# Nanobody variants against an ETS domain-containing protein

Target, an ETS domain-containing protein (possibly a single domain of it): NGPIQLWQFLLDLLMNPNYCHVIAWTGDGWEFKLINPDKVAELWGRQKCKPKMNYEKLSRGLRYYYDKKIIIKTAGKRYVYRFICDMKQLVMSDSPSEL

Starting nanobody (VHH): EVQLVESGGGVVQPGGSLRLSCAASGFTLSDYIMYWYRQAAGIERELIAAIISNTPPLYVDSVKGRFTISRDNSENTMYLQMNSLRAEDTGLYYCARRDLNLGSGDHNFMNIDSWGQGTLVTVSS

Folding the sequences together gives this model.
């Protein structure tokens, strides 16, 4: 139970219908688009108490995930990413307890 | 008020099939992560399948290839098609809705805020 990680935060937004105009699944597997990347970064900054958070910094955080095989960027599509990890492990832990 | 009502359980022989339903009211089912759980006697509830939005369904290994989760948004109902049933599939089957708790600092993806009452599946010869 460490501090929230960026991938957890993005998944929480994707699951919340109030944010469907900010971030959304594209419908192609686990691909998603930051519809309003500046707003996503603002929300992430609030979560981390970092008011100067912006998309450039958030996108560097996403790049960290490429080598970890968690998220990759979809080539040729602006602001489009995809979860490539075992989503069963991210969504379906064996217990309803906290992570 | 949020309600989840399971149905479709029954007694079936090994190798048989059943289709379970989870009728949802008080919310739009497609807006949430929805789960199927099962519980055999003397064992904790086991998560077996998940569906969200327009993403691919997810399954634990023990049911993958045999069970199919789906939904009908016009009827606000989730389904579990269970094929090639085995004795170890016997149990009480529940549908569950994941809590949406963004912005509170709670990172528990598995928090369940609503359960159905369950529908019994018995696989016996």
């Amino acid at each position: 139970n460490g501090p929230i990680q960026l991938w957890q935060f993005l998944l929480d937004l994707l699951m919340n219908p109030n944010y469907c105009h900010v971030i959304a699944w594209t419908g192609d597997g686990w691909e998603f688009k930051l519809i309003n990347p500046d707003k996503v970064a603002e929300l992430w900054g609030r979560q981390k108490c970092k008011p100067k958070m912006n998309y450039e910094k958030l996108s560097r955080g996403l790049r960290y995930y490429y080598d970890k095989k968690i998220i990759i960027k979809t080539a040729g599509k602006r602001y489009v990413y995809r979860f490539i990890c075992d989503m069963k492990q991210l969504v379906m832990s064996d217990s309803p307890s906290e992570l | 008020e949020v309600q989840l009502v399971e149905s479709g359980g029954g007694v079936v022989q090994p190798g048989g099939s059943l289709r379970l339903s989870c009728a949802a009211s008080g919310f739009t089912l497609s807006d949430y992560i929805m789960y199927w759980y099962r519980q055999a006697a003397g064992i904790e509830r086991e998560l077996i399948a998940a569906i969200i939005s327009n993403t691919p369904p997810l399954y634990v290994d023990s049911v993958k290839g045999r069970f199919t989760i789906s939904r009908d948004n016009s009827e606000n109902t989730m389904y579990l098609q269970m094929n090639s049933l085995r004795a170890e599939d016997t149990g009480l089957y529940y549908c569950a809705r994941r809590d949406l708790n963004l912005g509170s600092g709670d990172h528990n993806f598995m928090n369940i805020d609503s359960w159905g009452q369950g529908t019994l599946v018995t696989v016996s010869s």

Residues were numbered sequentially along each chain, not by an antibody scheme. Both the structures and the changes in binding were computed predictions, with nothing measured at the bench.

The modelled site had a largely hydrophobic centre, made of target Met15, Trp25, Trp30, Met87, Val91 and Met92. The nanobody's CDR2 lay against the tryptophans, with its Leu58 reaching across to the target stretch from Met87 to Met92. CDR1 met target Met15, Pro17 and Val91. From the framework, Leu47 rested on target Met92 and Asp61 formed a salt bridge with target Lys88. CDR3 ran along the target's N-terminal region, including Ile4, Gln8 and Asp12, and also reached Met92 and Ser93.

Each variant was made from the current lead, initially the starting nanobody, and compared with it. All mutations were in the binder.

## CDR2 at the tryptophans, and the base of CDR3

P56T+R98F greatly reduced predicted binding. In the current lead, binder Pro56 in CDR2 sat against target Gly29 and Trp30, and binder Arg98 in CDR3 formed a salt bridge with target Asp12. Threonine lacks the ring that restrains proline's backbone, and phenylalanine cannot pair with a carboxylate. Either loss could have mattered, but the mutations came together and the variant could not be placed reliably on the target.

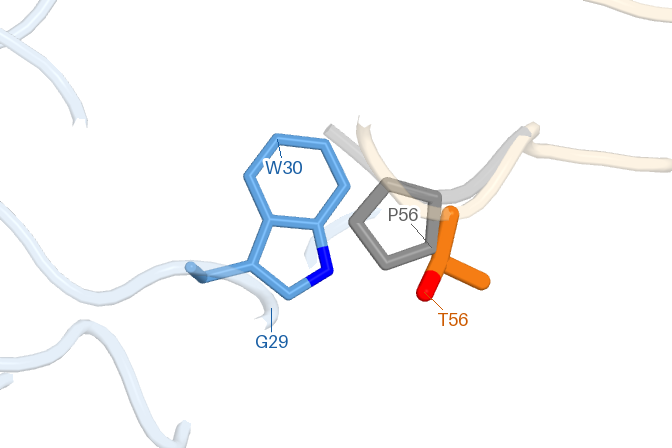
P56T beside target Gly29 and Trp30, with the variant laid onto the earlier pose, the old side chain gray, the new one orange and target residues blue. The close-ups each come from a single predicted structure, whose polar contacts are dashed; some don't hold up in repeat predictions, and the text doesn't count them.

N54S+R98S reduced predicted binding. Binder Asn54 had only grazed target Trp25, Thr26 and Gly27, so it had little direct contact to lose. Serine at position 98 is too short and lacks the charge to replace the salt bridge to target Asp12. That made R98S the more obvious suspect, although it was not isolated and no dependable pose emerged.

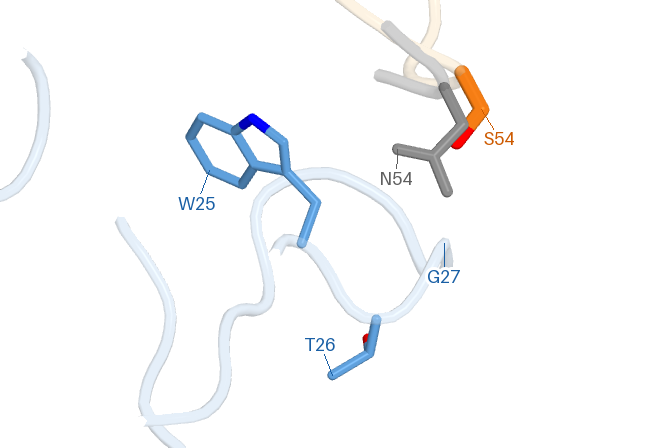
N54S near target Trp25, Thr26 and Gly27, with the variant laid onto the earlier pose.

With I52L alone, predicted binding was reduced. Binder Ile52 had rested against target Met15 and Trp30. Leucine has the same size and similar hydrophobicity but branches one carbon farther from the backbone, so shape may have mattered in this background. The model was too uncertain to show where the leucine went.

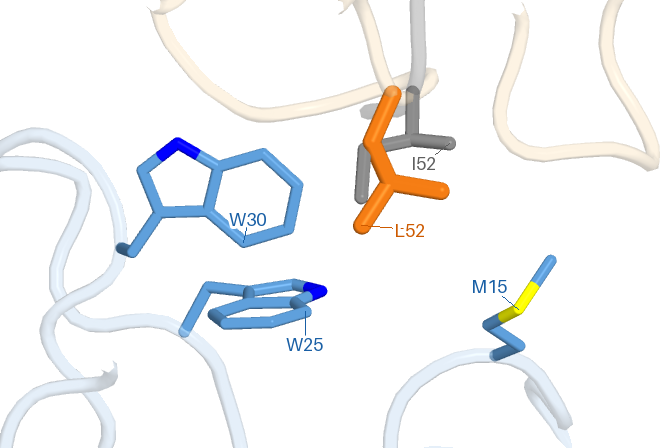
I52L with target Met15, Trp25 and Trp30.

T55I also reduced predicted binding. Binder Thr55 had lain against target Trp25 and Trp30. Isoleucine might seem a natural partner for aromatic rings, but it adds bulk and removes a hydroxyl. The variant had no trustworthy pose, so a preference for a small or partly polar residue here remained an inference.

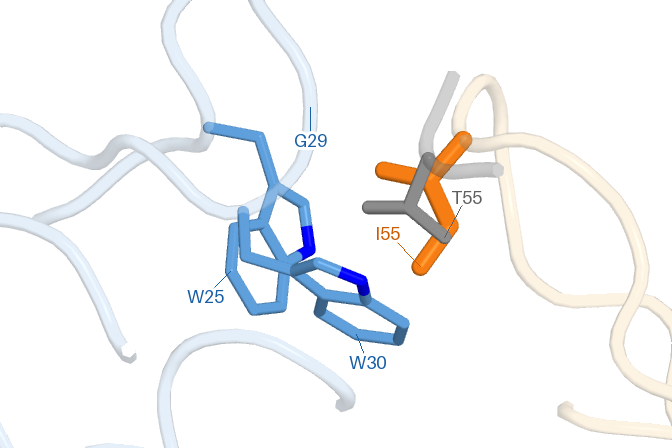
T55I with target Trp25, Gly29 and Trp30.

## CDR3 and the patch around target Val91

G103L+F109K improved predicted binding and became the current lead. Binder Gly103 had only brushed target Gln47, whereas Leu103 supplied a hydrophobic side chain that settled against target Phe9. Binder Phe109 had leaned on target Gln8 and Asp12, polar company for a phenyl ring, and Lys109 left them for a faint contact with target Asp94. Binder Arg98 also gained a hydrogen bond to the backbone of target Val91. The new packing, a positive charge near acidic residues or the rearranged arginine could each have helped, and neither mutation could be credited alone.

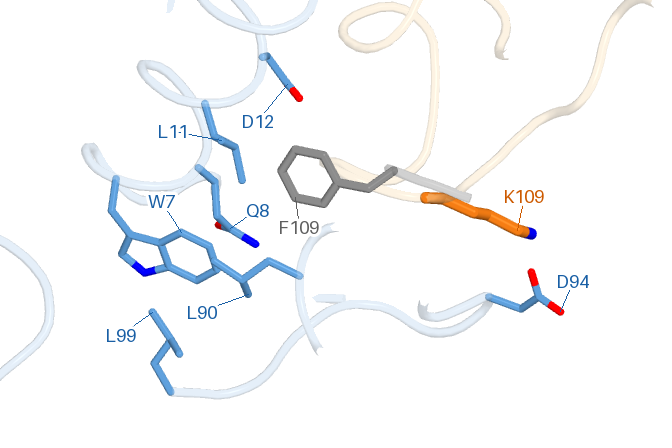
F109K with surrounding target residues, including Gln8, Asp12 and Asp94.

Predicted binding was sharply reduced by L58S+L100R. Binder Leu58 had filled a broad, mostly nonpolar surface formed by target Trp30, Met87, Lys88, Val91 and Met92, while binder Leu100 touched target Asn16. A small polar serine would probably leave much of that surface uncovered, and arginine brought extra length and charge to position 100. No credible pose was available to help separate these effects.

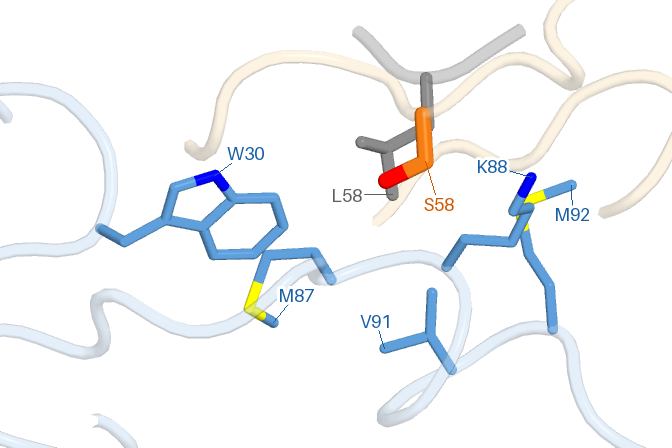
L58S among target Trp30, Met87, Lys88, Val91 and Met92.

Y35F+L58I reduced predicted binding. Binder Tyr35 in CDR1 had hydrogen-bonded to the backbone of target Val91, and Phe35, without the hydroxyl, scarcely reached that residue. Binder Ile58 kept the same partners as leucine. Elsewhere, binder Ala50 lost its contact with target Met92, and binder Arg98 lost its own bond to the Val91 backbone. Leaving that backbone without these polar partners was a plausible cause, though the altered branching at position 58 may have contributed.

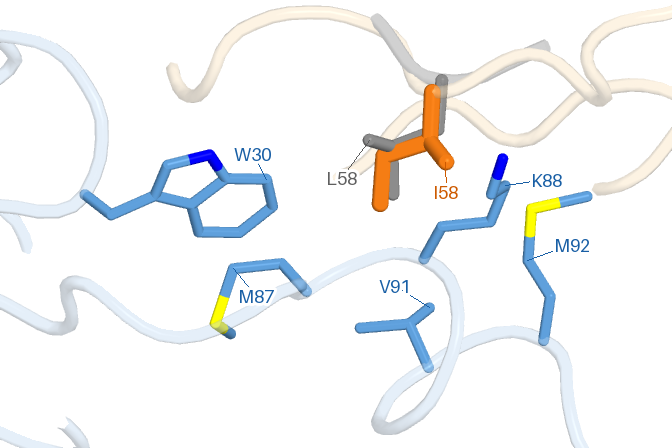
L58I among target Trp30, Met87, Lys88, Val91 and Met92.

## CDR2 against target Gly29 and Trp30

P56F+H107N strongly reduced predicted binding. The mutations replaced binder Pro56, which lay on target Gly29 and Trp30, and binder His107, which lay on target Ile4 and Gln8. One side chain grew considerably and the other lost its aromatic ring. The complex was too poorly defined for new contacts to be read.

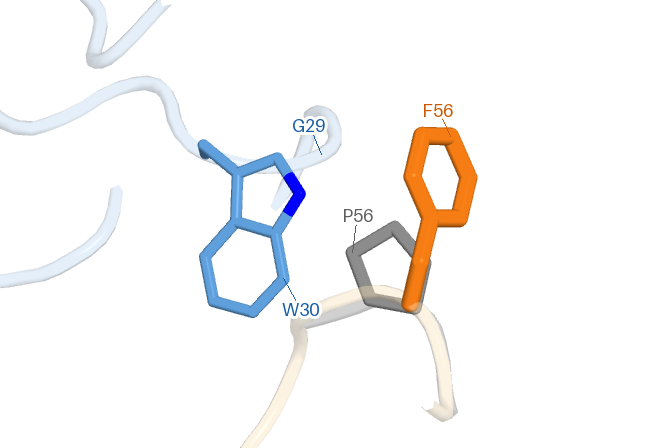
P56F, from the paired variant, with target Gly29 and Trp30.

P56F by itself also left predicted binding greatly reduced, again without a reliable pose. The change at binder position 56 was therefore enough for a large loss, and the effect of H107N stayed unknown. Because glycine has no side chain, a compact proline can approach the target backbone closely at Gly29, and a phenyl ring may not have fitted that arrangement.

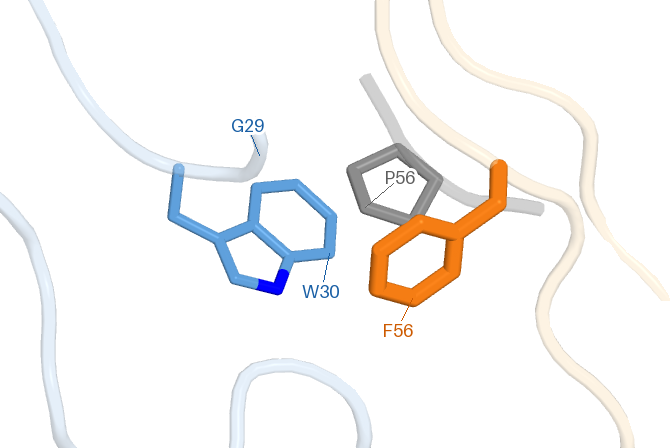
P56F as a single mutation, with target Gly29 and Trp30.

I52L+N101G improved predicted binding, and both mutations joined G103L and F109K in the current lead. Binder Ile52 had by then been in contact with target Trp30 and Val91, and Leu52 kept only Trp30. Neither Asn101 nor Gly101 in CDR3 held a consistent contact with the target, so the contacts did not explain the gain. Since I52L alone had been unfavorable in the starting nanobody, either the glycine helped, perhaps by freeing the CDR3 backbone, or leucine was better suited to the altered background.

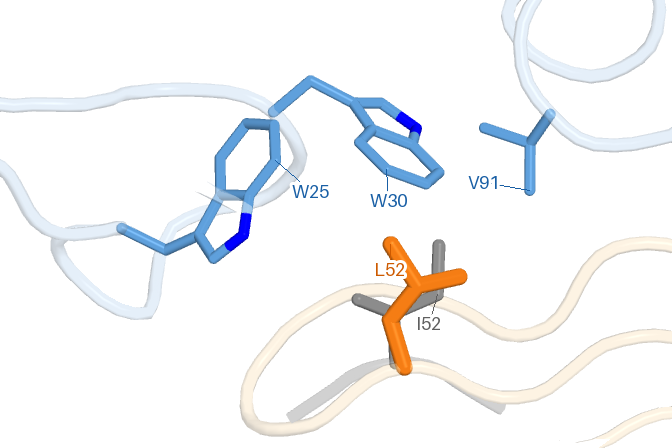
I52L with target Trp25, Trp30 and Val91.

For I33L+P56A, predicted binding was much reduced. Binder Leu33 kept the contact that isoleucine had made with target Met15 and added target Val91, but binder Ala56 only skimmed target Gly29 and Trp30. Binder Leu52 moved from target Trp30 to Trp25, binder Arg98 lost its bond to target Val91, and binder Asn108 gained a hydrogen bond to target Ser97. The added contacts apparently did not make up for the losses, notably those around Trp30.

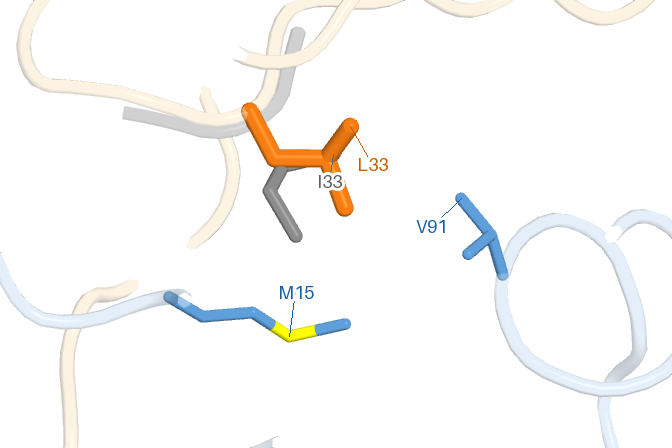
I33L with target Met15 and Val91.

T55W reduced predicted binding severely. It put the largest side chain where binder Thr55 had fitted against target Trp25 and Trp30, and no convincing pose resulted. Together with T55I, this suggested that there was little room at position 55, however compatible an aromatic ring might look beside tryptophans.

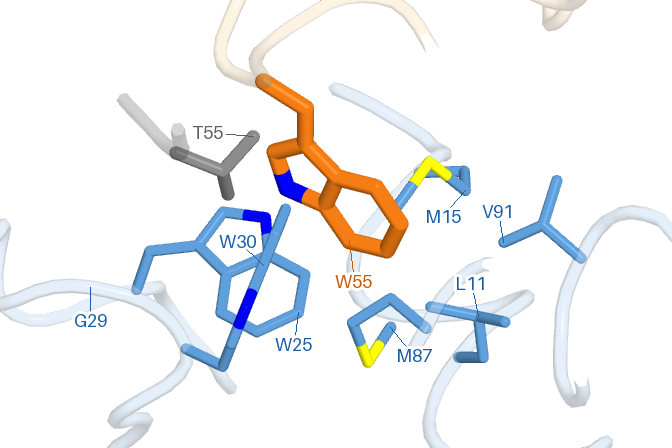
T55W with nearby target residues, including Met15, Trp25 and Trp30.

A large reduction in predicted binding followed P56I+N108V. Binder Ile56 still lay against target Gly29 and Trp30. Binder Val108 met target Ile4, where asparagine had only lightly touched target Gln8 and Pro96. Binder Leu52 and Asn54 picked up target Val91 and Trp25, respectively, but binder Thr55 lost both tryptophans and binder Ala50 lost target Met92. Keeping proline's partners was thus no guarantee of keeping the neighbouring contacts, although N108V could not be cleared of a share in the result.

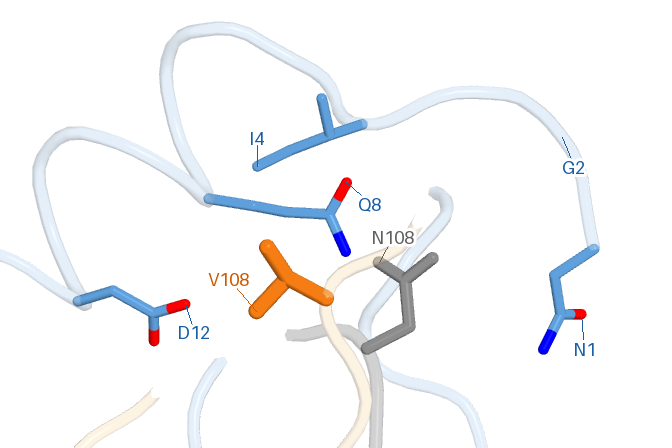
N108V with the target's N-terminal residues, including Ile4, Gln8 and Asp12.

## The target's Val91 backbone and tryptophan surface

R98K reduced predicted binding. Binder Arg98 had donated a hydrogen bond to the backbone of target Val91, while Lys98 made no lasting contact with the target. The positive charge was retained, so the reach and hydrogen-bonding geometry of the guanidinium group seemed to be what counted.

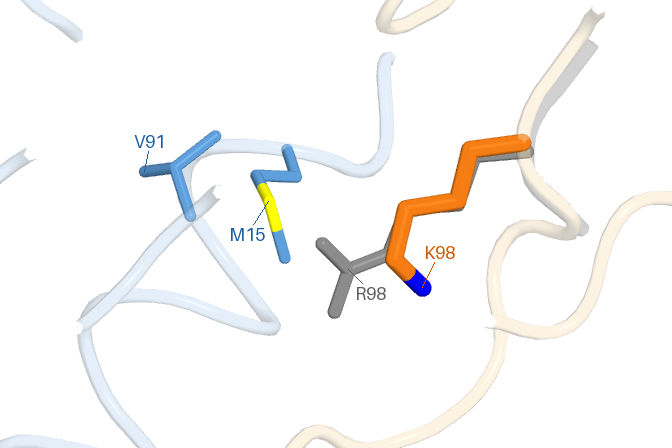
R98K with target Met15 and Val91.

With P56V, predicted binding was greatly reduced. Binder Val56 made only marginal contact with target Gly29 and Trp30, and a new contact between binder Leu52 and target Val91 did not compensate. Valine is nonpolar and close to proline in size, which pointed to the ring's shape or its restraint of the backbone as the useful property.

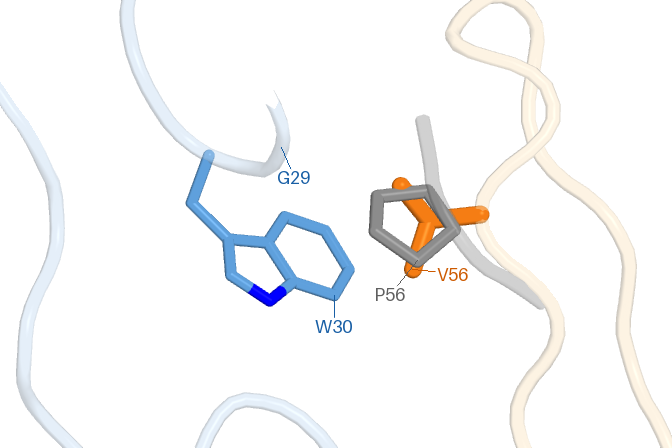
P56V with target Gly29 and Trp30.

L52Y reduced predicted binding. Where binder Leu52 had rested on target Trp30, the tyrosine lay against target Met15 and Trp25 and formed hydrogen bonds to Trp25 and the backbone of target Leu14. Binder Met110 gained target Ser93, while binder Leu58 lost target Met87. The larger ring may have disturbed the central hydrophobic fit, and hydrogen bonds made at an interface must also repay the cost of displacing water.

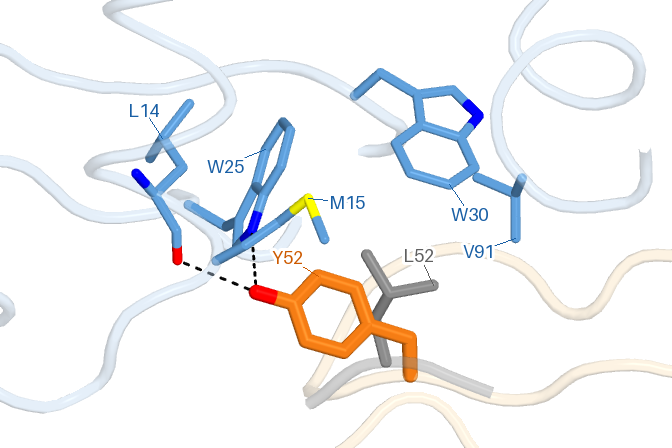
L52Y with target Leu14, Met15, Trp25, Trp30 and Val91.

S53D brought a steep reduction in predicted binding. Binder Ser53 had been at the very edge of contact with target Trp25, and Asp53 found no stable partner. The nanobody's pose shifted, and binder His107 came away from target Ile4. A negative charge may have been costly beside the hydrophobic patch, or may have altered CDR2, but the local contacts did not settle the cause.

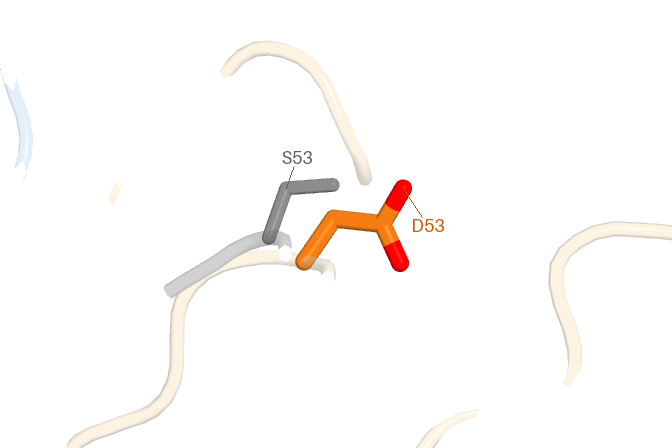
S53D, with the old binder laid onto the new pose and no target residue close enough to be drawn.

P56N greatly reduced predicted binding as well. A polar amide replaced the binder ring that had covered target Gly29 and Trp30, and the variant could not be positioned with confidence. The result fitted the other substitutions at position 56, all of which gave up proline's cyclic backbone.

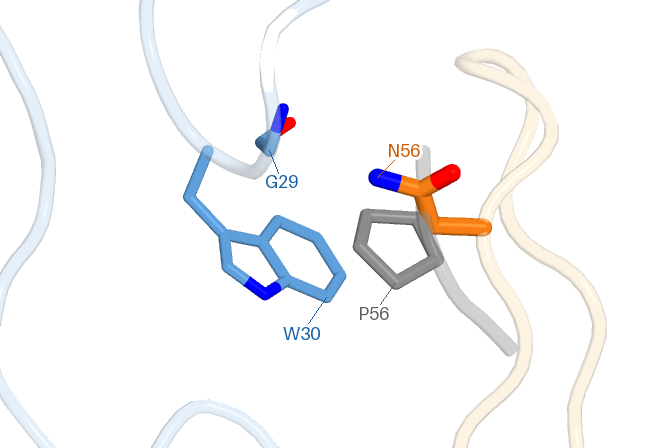
P56N beside target Gly29 and Trp30, with the variant laid onto the earlier pose.

## CDR3 against target Met92 to Asp94

M110I improved predicted binding and was carried into the current lead. Binder Met110 had contacted target Met92 and Asp94. Ile110 lay against target Met92 and Ser93, and its backbone formed a hydrogen bond to target Asp94. Binder His107 also gained a hydrogen bond to target Asp12. Isoleucine is still hydrophobic but is less flexible than methionine, and it may have held this part of CDR3 in a better position for those polar contacts.

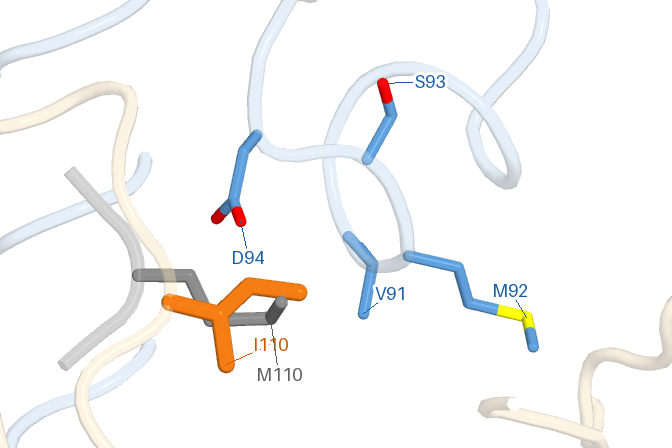
M110I with target Val91, Met92, Ser93 and Asp94.

## The interface as a whole

The best design overall carried I52L+N101G+G103L+F109K+M110I. Its predicted binding was greatly improved over the starting nanobody, and its interface was modelled with moderate confidence.

Final nanobody: EVQLVESGGGVVQPGGSLRLSCAASGFTLSDYIMYWYRQAAGIERELIAAILSNTPPLYVDSVKGRFTISRDNSENTMYLQMNSLRAEDTGLYYCARRDLGLLSGDHNKINIDSWGQGTLVTVSS

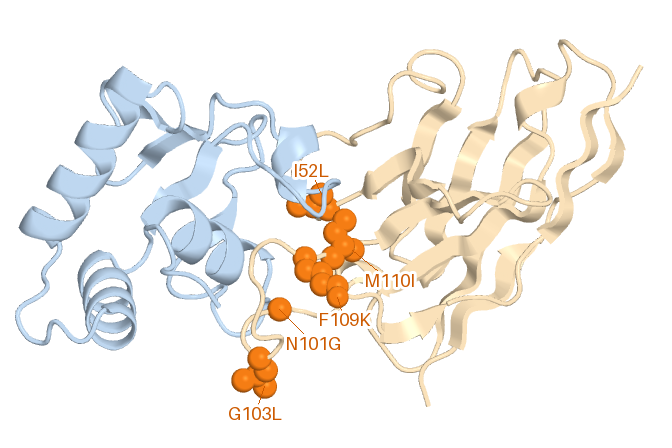
The whole final complex, with the target pale blue, the binder pale orange and the side chains that differ from the start as orange spheres.

The predictions favored a closely fitted CDR2 over target Trp25, Gly29 and Trp30. Binder Pro56 was the clearest requirement, since every variant that replaced it suffered a large loss, including the single mutations to phenylalanine, valine and asparagine. Position 55 did better with threonine than with larger hydrophobic residues. Position 52 did better with leucine than with tyrosine, while the choice between leucine and isoleucine remained unresolved. Binder Leu58 spanned target Trp30 and the surface from Met87 to Met92, supported by binder Leu47 and Ala50 and by the salt bridge from binder Asp61 to target Lys88. Both variants that changed Leu58 fared worse, though each carried a second mutation.

Around that centre, the predictions favored well-placed hydrogen-bond donors, with binder Tyr35 and Arg98 directed at the backbone of target Val91. In CDR3 they preferred isoleucine to methionine at position 110, alongside hydrogen bonds from binder His107 and Asn108 to target Asp12 and Gln8. Binder Gly101, Leu103 and Lys109 arrived in paired mutations and were not among the final model's main contacts, so their individual value was uncertain. The changes to avoid, by these predictions, were replacing Pro56, adding bulk at position 52 or 55, placing aspartate at position 53 and giving up Arg98, even for lysine.